Student: A tyrosine on one of the target's helices sits in the middle of this site, with arginines nearby. The target is a BON domain protein from Planctomycetota, and the binder is a 79-residue minibinder.

The target sequence is: MSLRPVSSGRRLTFPHMSSTTRELERLIHERITSRLGRRIRNLAVAVDRGVIHLAGQCSTYYSKQLAQHVVLGVVEDEVIDNEIEVSVPRTSSNPNY

The starting design is: SEKELIEEVKRQIAEKAEEAKKNGDEVIIVQMPEEIMKRMQREYPVYKQMPYEPEYGGPGSIVLEPEEALEFIEYFFGQ

The two are predicted to dock like this:
């Protein structure tokens, strides 16, 4: 009984690291979403030359810090460029009704 | 002592979070003793990026959503 190699689909053994980079981006995105849910809106993760870029919007510096904490649990020596924007919510001070 | 300061911060957070949920406020402003804030900024670099927000209490203050309160306490103070 001989085994046949799987030859269809994409090969991930590129001469460079672009497929590994996408896998890391997806993992980070999933971990942040799992921990924070919708607290980061429009979350974007990009990994480029050992720098992890985070973008999106949130309401508190706590959420921004927690996103960074999640990334630090995934990577060891990569630089984190955390550009998530913090915009503290403004509510009407008194509901009129 | 530092332990006493931490306990007072936890109490402030819990009280303000409950009041805010009752009033429908979207955020609370937490007053952090200088020693606790400096330690937090050393250990959690994103807080070094936090600008002055005089409208929300100024230096030594942080803003939380009321729903984050218990999670924040656990994250920073390890209870």
């Amino acid at each position: 009984m001989s085994l046949r190699p799987v030859s269809s689909g994409r090969r991930l053994t590129f001469p460079h690291m672009s497929s590994t980079t996408r896998e890391l981006e997806r993992l980070i995105h999933e971990r942040i979403t799992s921990r924070l849910g919708r607290r980061i809106r429009n979350l974007a993760v990009a990994v480029d030359r050992g720098v992890i870029h985070l973008a999106g919007q949130c309401s508190t510096y706590y959420s921004k810090q927690l996103a960074q904490h999640v990334v630090l649990g995934v990577v060891e020596d990569e630089v984190i460029d955390n550009e998530i924007e913090v915009s503290v919510p403004r509510t009407s001070s008194n509901p009129n009704y | 002592s530092e332990k006493e300061l931490i306990e007072e911060v936890k109490r402030q957070i819990a009280e303000k979070a409950e009041e805010a949920k009752k009033n429908g406020d979207e955020v609370i402003i937490v007053q952090m003793p200088e020693e606790i804030m400096k330690r937090m900024q050393r250990e959690y670099p994103v807080y070094k990026q936090m600008p002055y927000e005089p409208e929300y209490g100024g230096p030594g203050s942080i803003v939380l959503e009321p729903e984050e309160a218990l999670e924040f306490i656990e994250y920073f103070f390890g209870q």

How do they meet?

Tutor: Every structure and every shift in binding here comes from computation, and none is checked by experiment. Your tyrosine is target Y62, surrounded by binder Y47, L64 and a face of helix 4 made of E68, E71, F72, Y75 and F76. Those glutamates also pair with target arginines, while binder helix 3 and the following loop lie against target Y61, K64 and Q65.

Student: What does V27Y, in a binder loop, do?

Tutor: Predicted affinity is essentially unchanged. The valine rests against target P89. Tyrosine keeps that contact, reaches target S59 and T60, and hydrogen-bonds to S59. Meanwhile binder Y47 stops packing against target Y62, which may offset the gain. The starting design remains the running best.

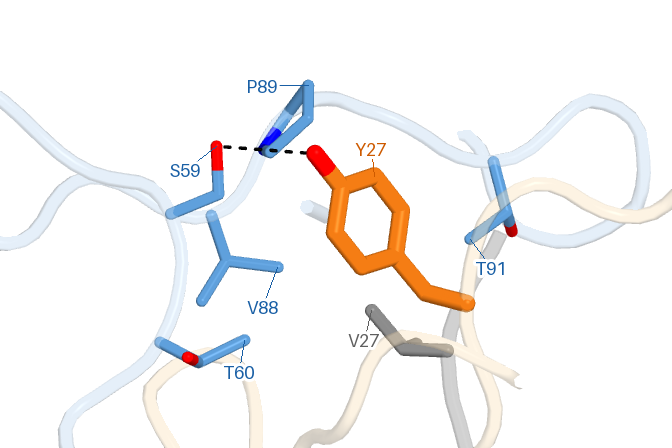
V27Y is shown near target S59, T60 and P89, with the old side chain gray, the new one orange and target residues blue. These views use one predicted model apiece and draw its polar contacts as dashes; the description keeps to bonds found in a majority of the models.

Student: How about Y47F, M50F and V63I together?

Tutor: This mutant underperforms badly in silico. Originally binder Y47 hydrogen-bonds to the backbone of target Y62, M50 lies against target Y61, and V63 meets target V88. Phenylalanine at 47 lacks the hydroxyl, and the other mutations add bulk. The mutant has no reliable predicted placement, so I cannot describe new contacts or assign blame.

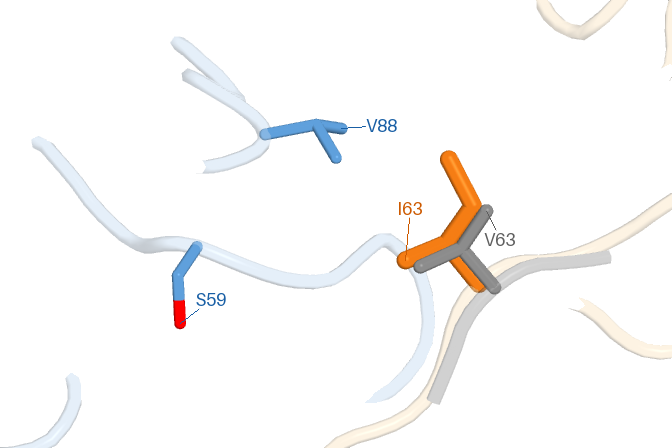
V63I is shown beside target S59 and V88.

Student: And Y44L in a loop, with E71R and Y75K on helix 4?

Tutor: They are expected to reduce affinity sharply, and no convincing complex emerges. Binder E71 forms salt bridges with target R35 and R39, so arginine would probably be repelled. Binder Y44 and Y75 both lean on target Q65, with Y75 also meeting Y62 and H69. Losing their rings could matter as well.

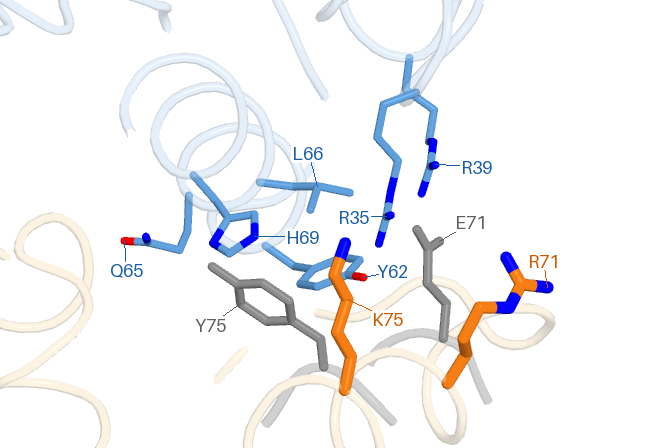
Y75K and E71R are laid onto the earlier pose, near target R35, R39, Y62, Q65 and H69.

Student: What about V46K and Q49A on helix 3, plus F72M?

Tutor: The combination is computed to be strongly unfavorable. In the running best, V46 nestles against target K64, Q65 and Q68, Q49 hydrogen-bonds to K64, and F72 presses on target Y62. The mutant's position is uncertain, but a positive charge near K64, a missing hydrogen bond and a lost aromatic ring are all plausible costs.

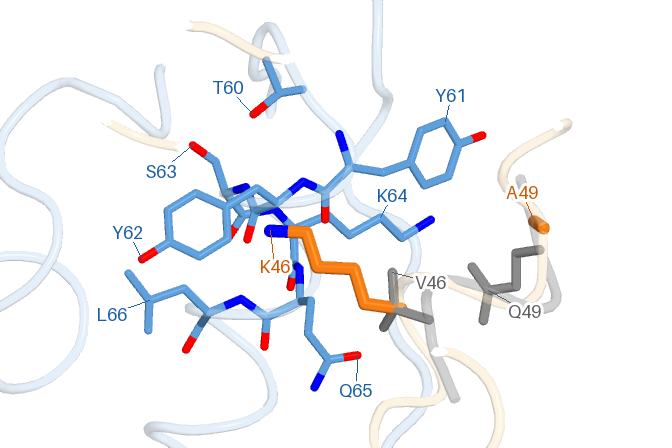
V46K and Q49A are overlaid on the earlier pose, near target Y61, K64 and Q65.

Student: Does something as small as I29V, in strand 1, register?

Tutor: It is computed to be about neutral. Neither side chain keeps steady contact with the target. Elsewhere, binder E68 gains packing against target T60 and loses its salt bridge to R39. The mutation is set aside.

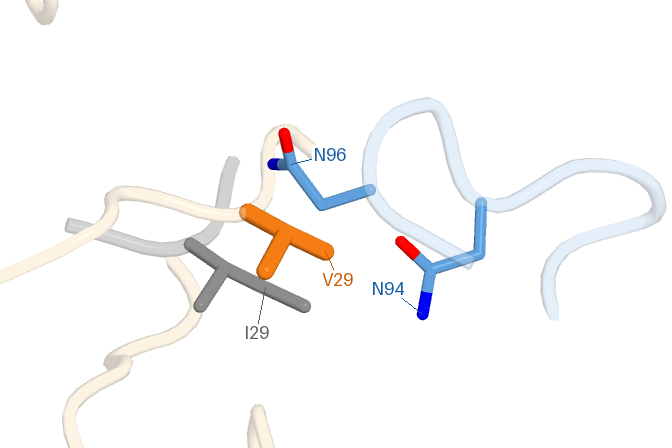
I29V is shown with target N94 and N96.

Student: What happens with M50F alone?

Tutor: It is expected to hurt a great deal. The loop methionine lies against target Y61, whereas the phenylalanine mutant cannot be placed with confidence. Perhaps a flexible chain fits against that ring where a rigid one cannot. This could be enough to explain the earlier mutant containing M50F, though it does not clear Y47F or V63I.

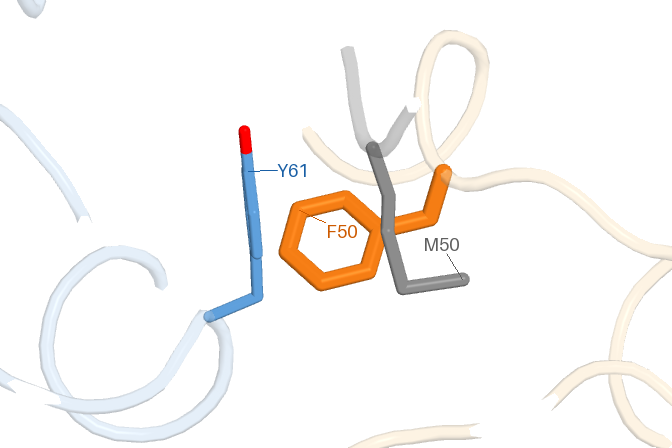
M50F is laid onto the earlier pose beside target Y61.

Student: Suppose I29V comes with Q49E and E71D.

Tutor: That mutant outperforms the starting design in silico and becomes the running best. At binder position 49, a hydrogen bond to target K64 becomes a salt bridge. The shorter D71 gives up target R39 but keeps R35 and its contacts with Y62, adding a backbone hydrogen bond to that tyrosine. V29 only grazes target T91, and binder E68 gains packing against T60. Better charge pairing is a reasonable inference, but no mutation can take individual credit.

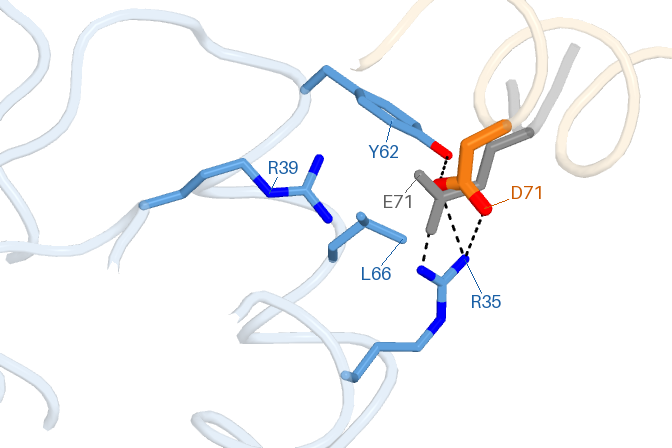
E71D is shown among target R35, R39, Y62 and L66.

Student: What does V27Y do on this background?

Tutor: Now it is expected to enhance affinity, and it is carried forward. Where valine meets only target P89, tyrosine also packs against S59 and hydrogen-bonds to it. Binder E26 lets go of P89, and E65 loses its own hydrogen bond to S59. A long side chain with a polar tip seems to suit this target loop. Yet similar contacts bring no predicted gain in the starting design, so the benefit appears to depend on the surrounding sequence.

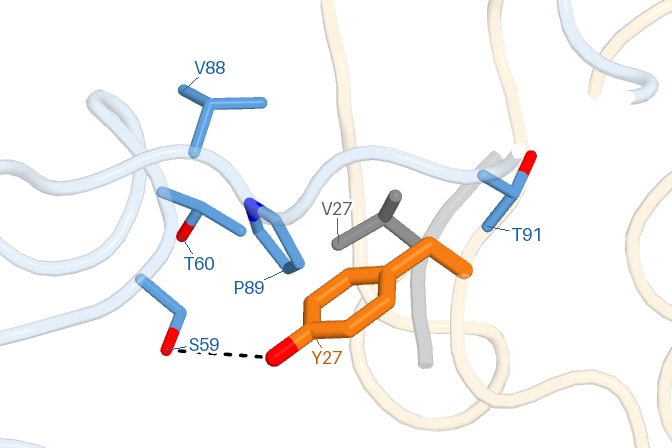
V27Y is shown beside target S59, T60, V88 and P89.

Student: And Y52P, in the loop after helix 3?

Tutor: It underperforms the running best by a wide margin in silico. Neither residue has a lasting target contact, so contacts do not explain this. Proline restricts the backbone and might disturb the loop carrying binder M50 and P51 in this particular sequence, but that is conjecture.

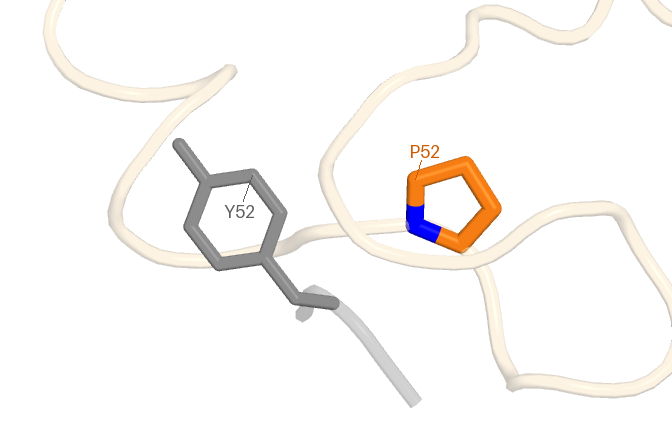
Y52P is shown with the old binder laid onto the new pose and no target residue close enough to draw.

Student: What about A17L, in helix 1?

Tutor: Predicted affinity hardly moves. Neither alanine nor leucine engages the target steadily, so the extra hydrophobic bulk adds nothing evident to the interface. The running best stays.

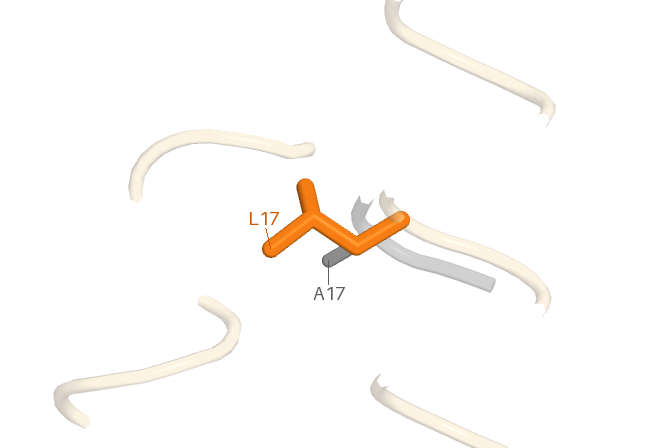
A17L is shown with no target residue within drawing range.

Student: How do V63L, F72Y and F76Y fare together?

Tutor: They are computed to be highly unfavorable, with no trustworthy bound arrangement. Both binder phenylalanines pack against target Y62, and added hydroxyls might crowd it or be buried without partners. Leucine also changes the shape that position 63 offers target V88. Any of these could be responsible.

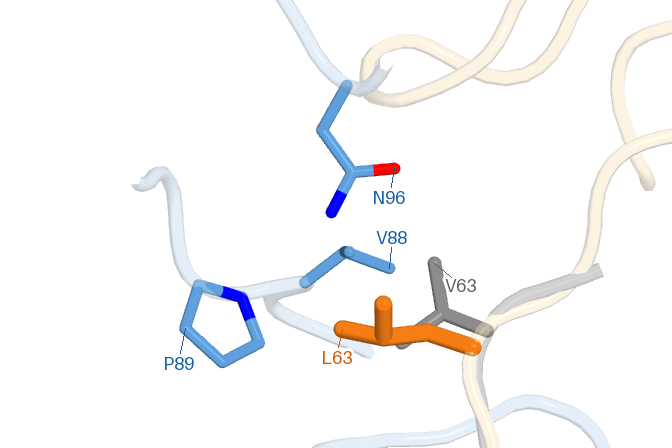
V63L is overlaid on the earlier pose, near target V88, P89 and N96.

Student: What comes of Q41R, I62D and Y75F?

Tutor: The mutant roughly ties with the running best in silico and is not kept. Binder position 41 has no steady contact either way, and binder D62 newly brushes target Y61. F75 retains packing against target Y62, L66 and H69, but loses Q65 and the hydrogen bond to H69. Binder V46 gains a backbone hydrogen bond to Q65, Y47 trades its hydrogen bond to Y62 for packing, and E68 loses packing against T60. The ring at 75 may matter more than its hydroxyl, although the other changes could be compensating.

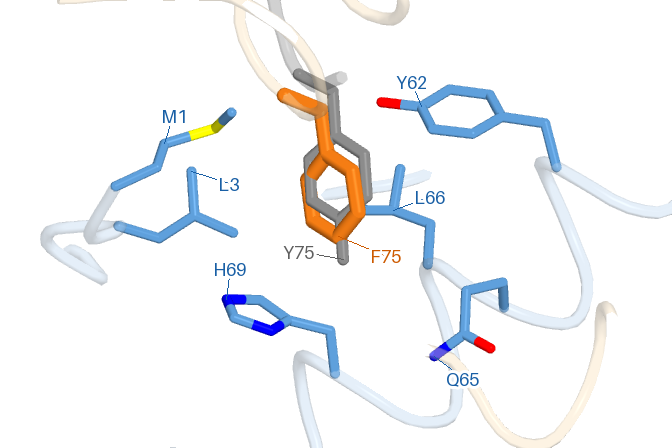
Y75F is shown with target Y62, Q65, L66 and H69.

Student: And if Y52P is joined by G60N and L70E?

Tutor: Together they are expected neither to help nor to hurt, so the running best stands. None of these positions holds a target contact before or after, though binder P51 slips off target Y61. Since Y52P alone carries a large predicted cost, one or both companions may offset it. The contacts do not show how.

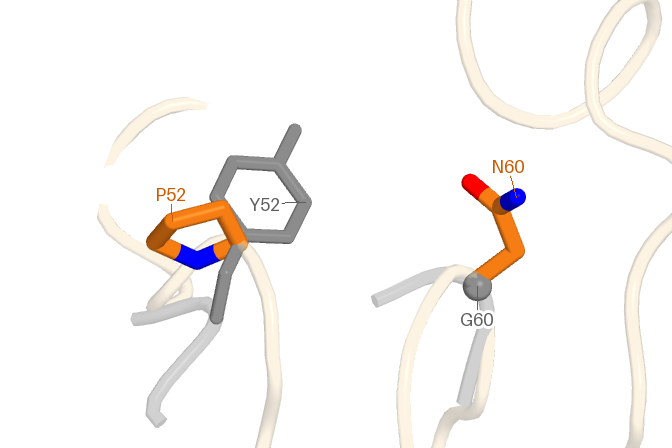
Y52P and G60N are shown with no target residue near enough to draw.

Student: What does E68Y do on helix 4?

Tutor: It is expected to reduce affinity greatly. The glutamate forms a salt bridge with target R39, hydrogen-bonds to T60 and S63, and packs against T60 and Y62. The tyrosine mutant has no dependable placement. A bulky neutral ring probably cannot replace a carboxylate in that polar niche.

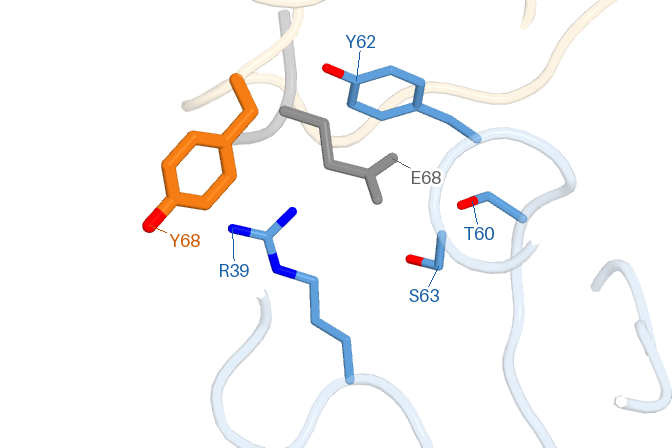
E68Y is laid onto the earlier pose among target R39, T60, Y62 and S63.

Student: How about V63H, L64V and E65S, along strand 2 and into the next loop?

Tutor: These are computed to be very unfavorable. H63 still meets target V88, as valine does. However, V64 loses leucine's packing against target Y62 and merely skims T60. Binder position 65 has only glancing contacts either way, and E68 loses packing against T60. Shortening residue 64 is a natural suspect, though no mutant isolates it.

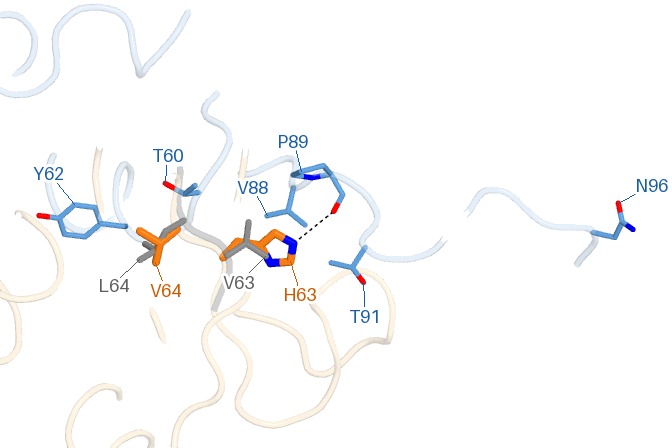
V63H and L64V are shown near target T60, Y62, V88 and P89.

Student: And E49K, G57A and E68S?

Tutor: That set is expected to hurt severely, and the binder's position becomes uncertain. E49K puts a positive charge where glutamate pairs with target K64, while E68S removes the charge facing target R39. Binder G57 has no steady contact, although alanine could strain its loop. Lost charge pairing seems the likeliest cause.

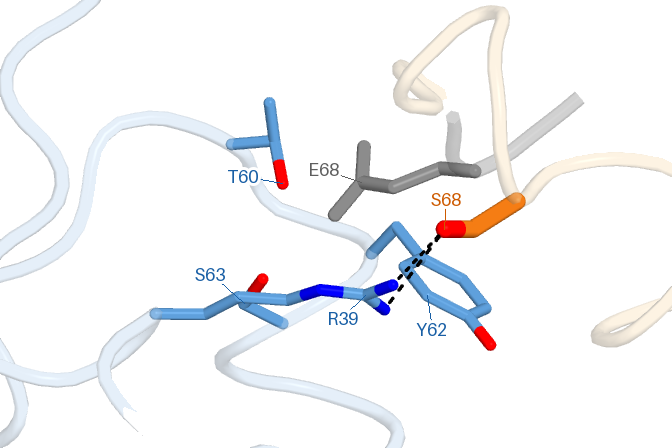
E68S is shown with target R39, T60, Y62 and S63.

Student: Which design comes out best overall?

Tutor: The one carrying V27Y, I29V, Q49E and E71D, which far outperforms the starting design in silico. Its modelled interface also includes a salt bridge from binder E55 to target R90.

Its sequence is: SEKELIEEVKRQIAEKAEEAKKNGDEYIVVQMPEEIMKRMQREYPVYKEMPYEPEYGGPGSIVLEPEEALDFIEYFFGQ

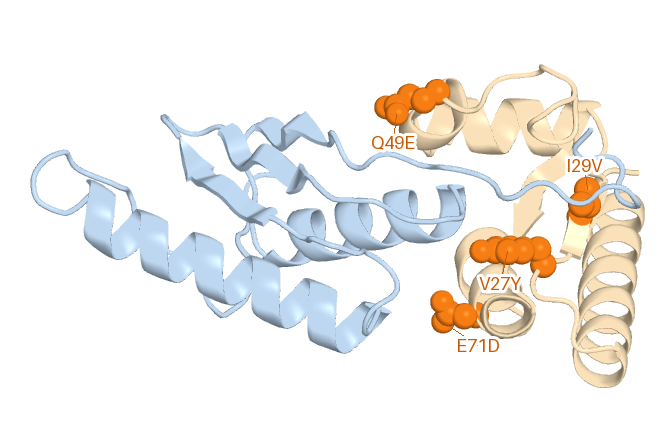
The whole final complex is shown with the target pale blue, the binder pale orange and side chains that differ from the start as orange spheres.

Student: So what does this target want from a binder?

Tutor: The predictions favor a close hydrophobic wrap around target Y62, with leucine at binder position 64, phenylalanines at 72 and 76, and an aromatic ring at 75. Beside it, binder Y47, P51 and a flexible M50 cover target Y61. Around that core they favor acids facing the target's positive charges: E68 toward R39, D71 toward R35 and E49 toward K64. On that background, tyrosine at 27 is expected to help, apparently by spanning target S59 and P89.

The clearest things to avoid, each computed to be costly alone, are phenylalanine at 50, tyrosine at 68 and an unaccompanied proline at 52. With less certainty, because the evidence comes from combined mutations, the predictions also disfavor positive charges facing the target's lysine and arginines, a shorter side chain at 64, and hydroxyls added at 72 and 76.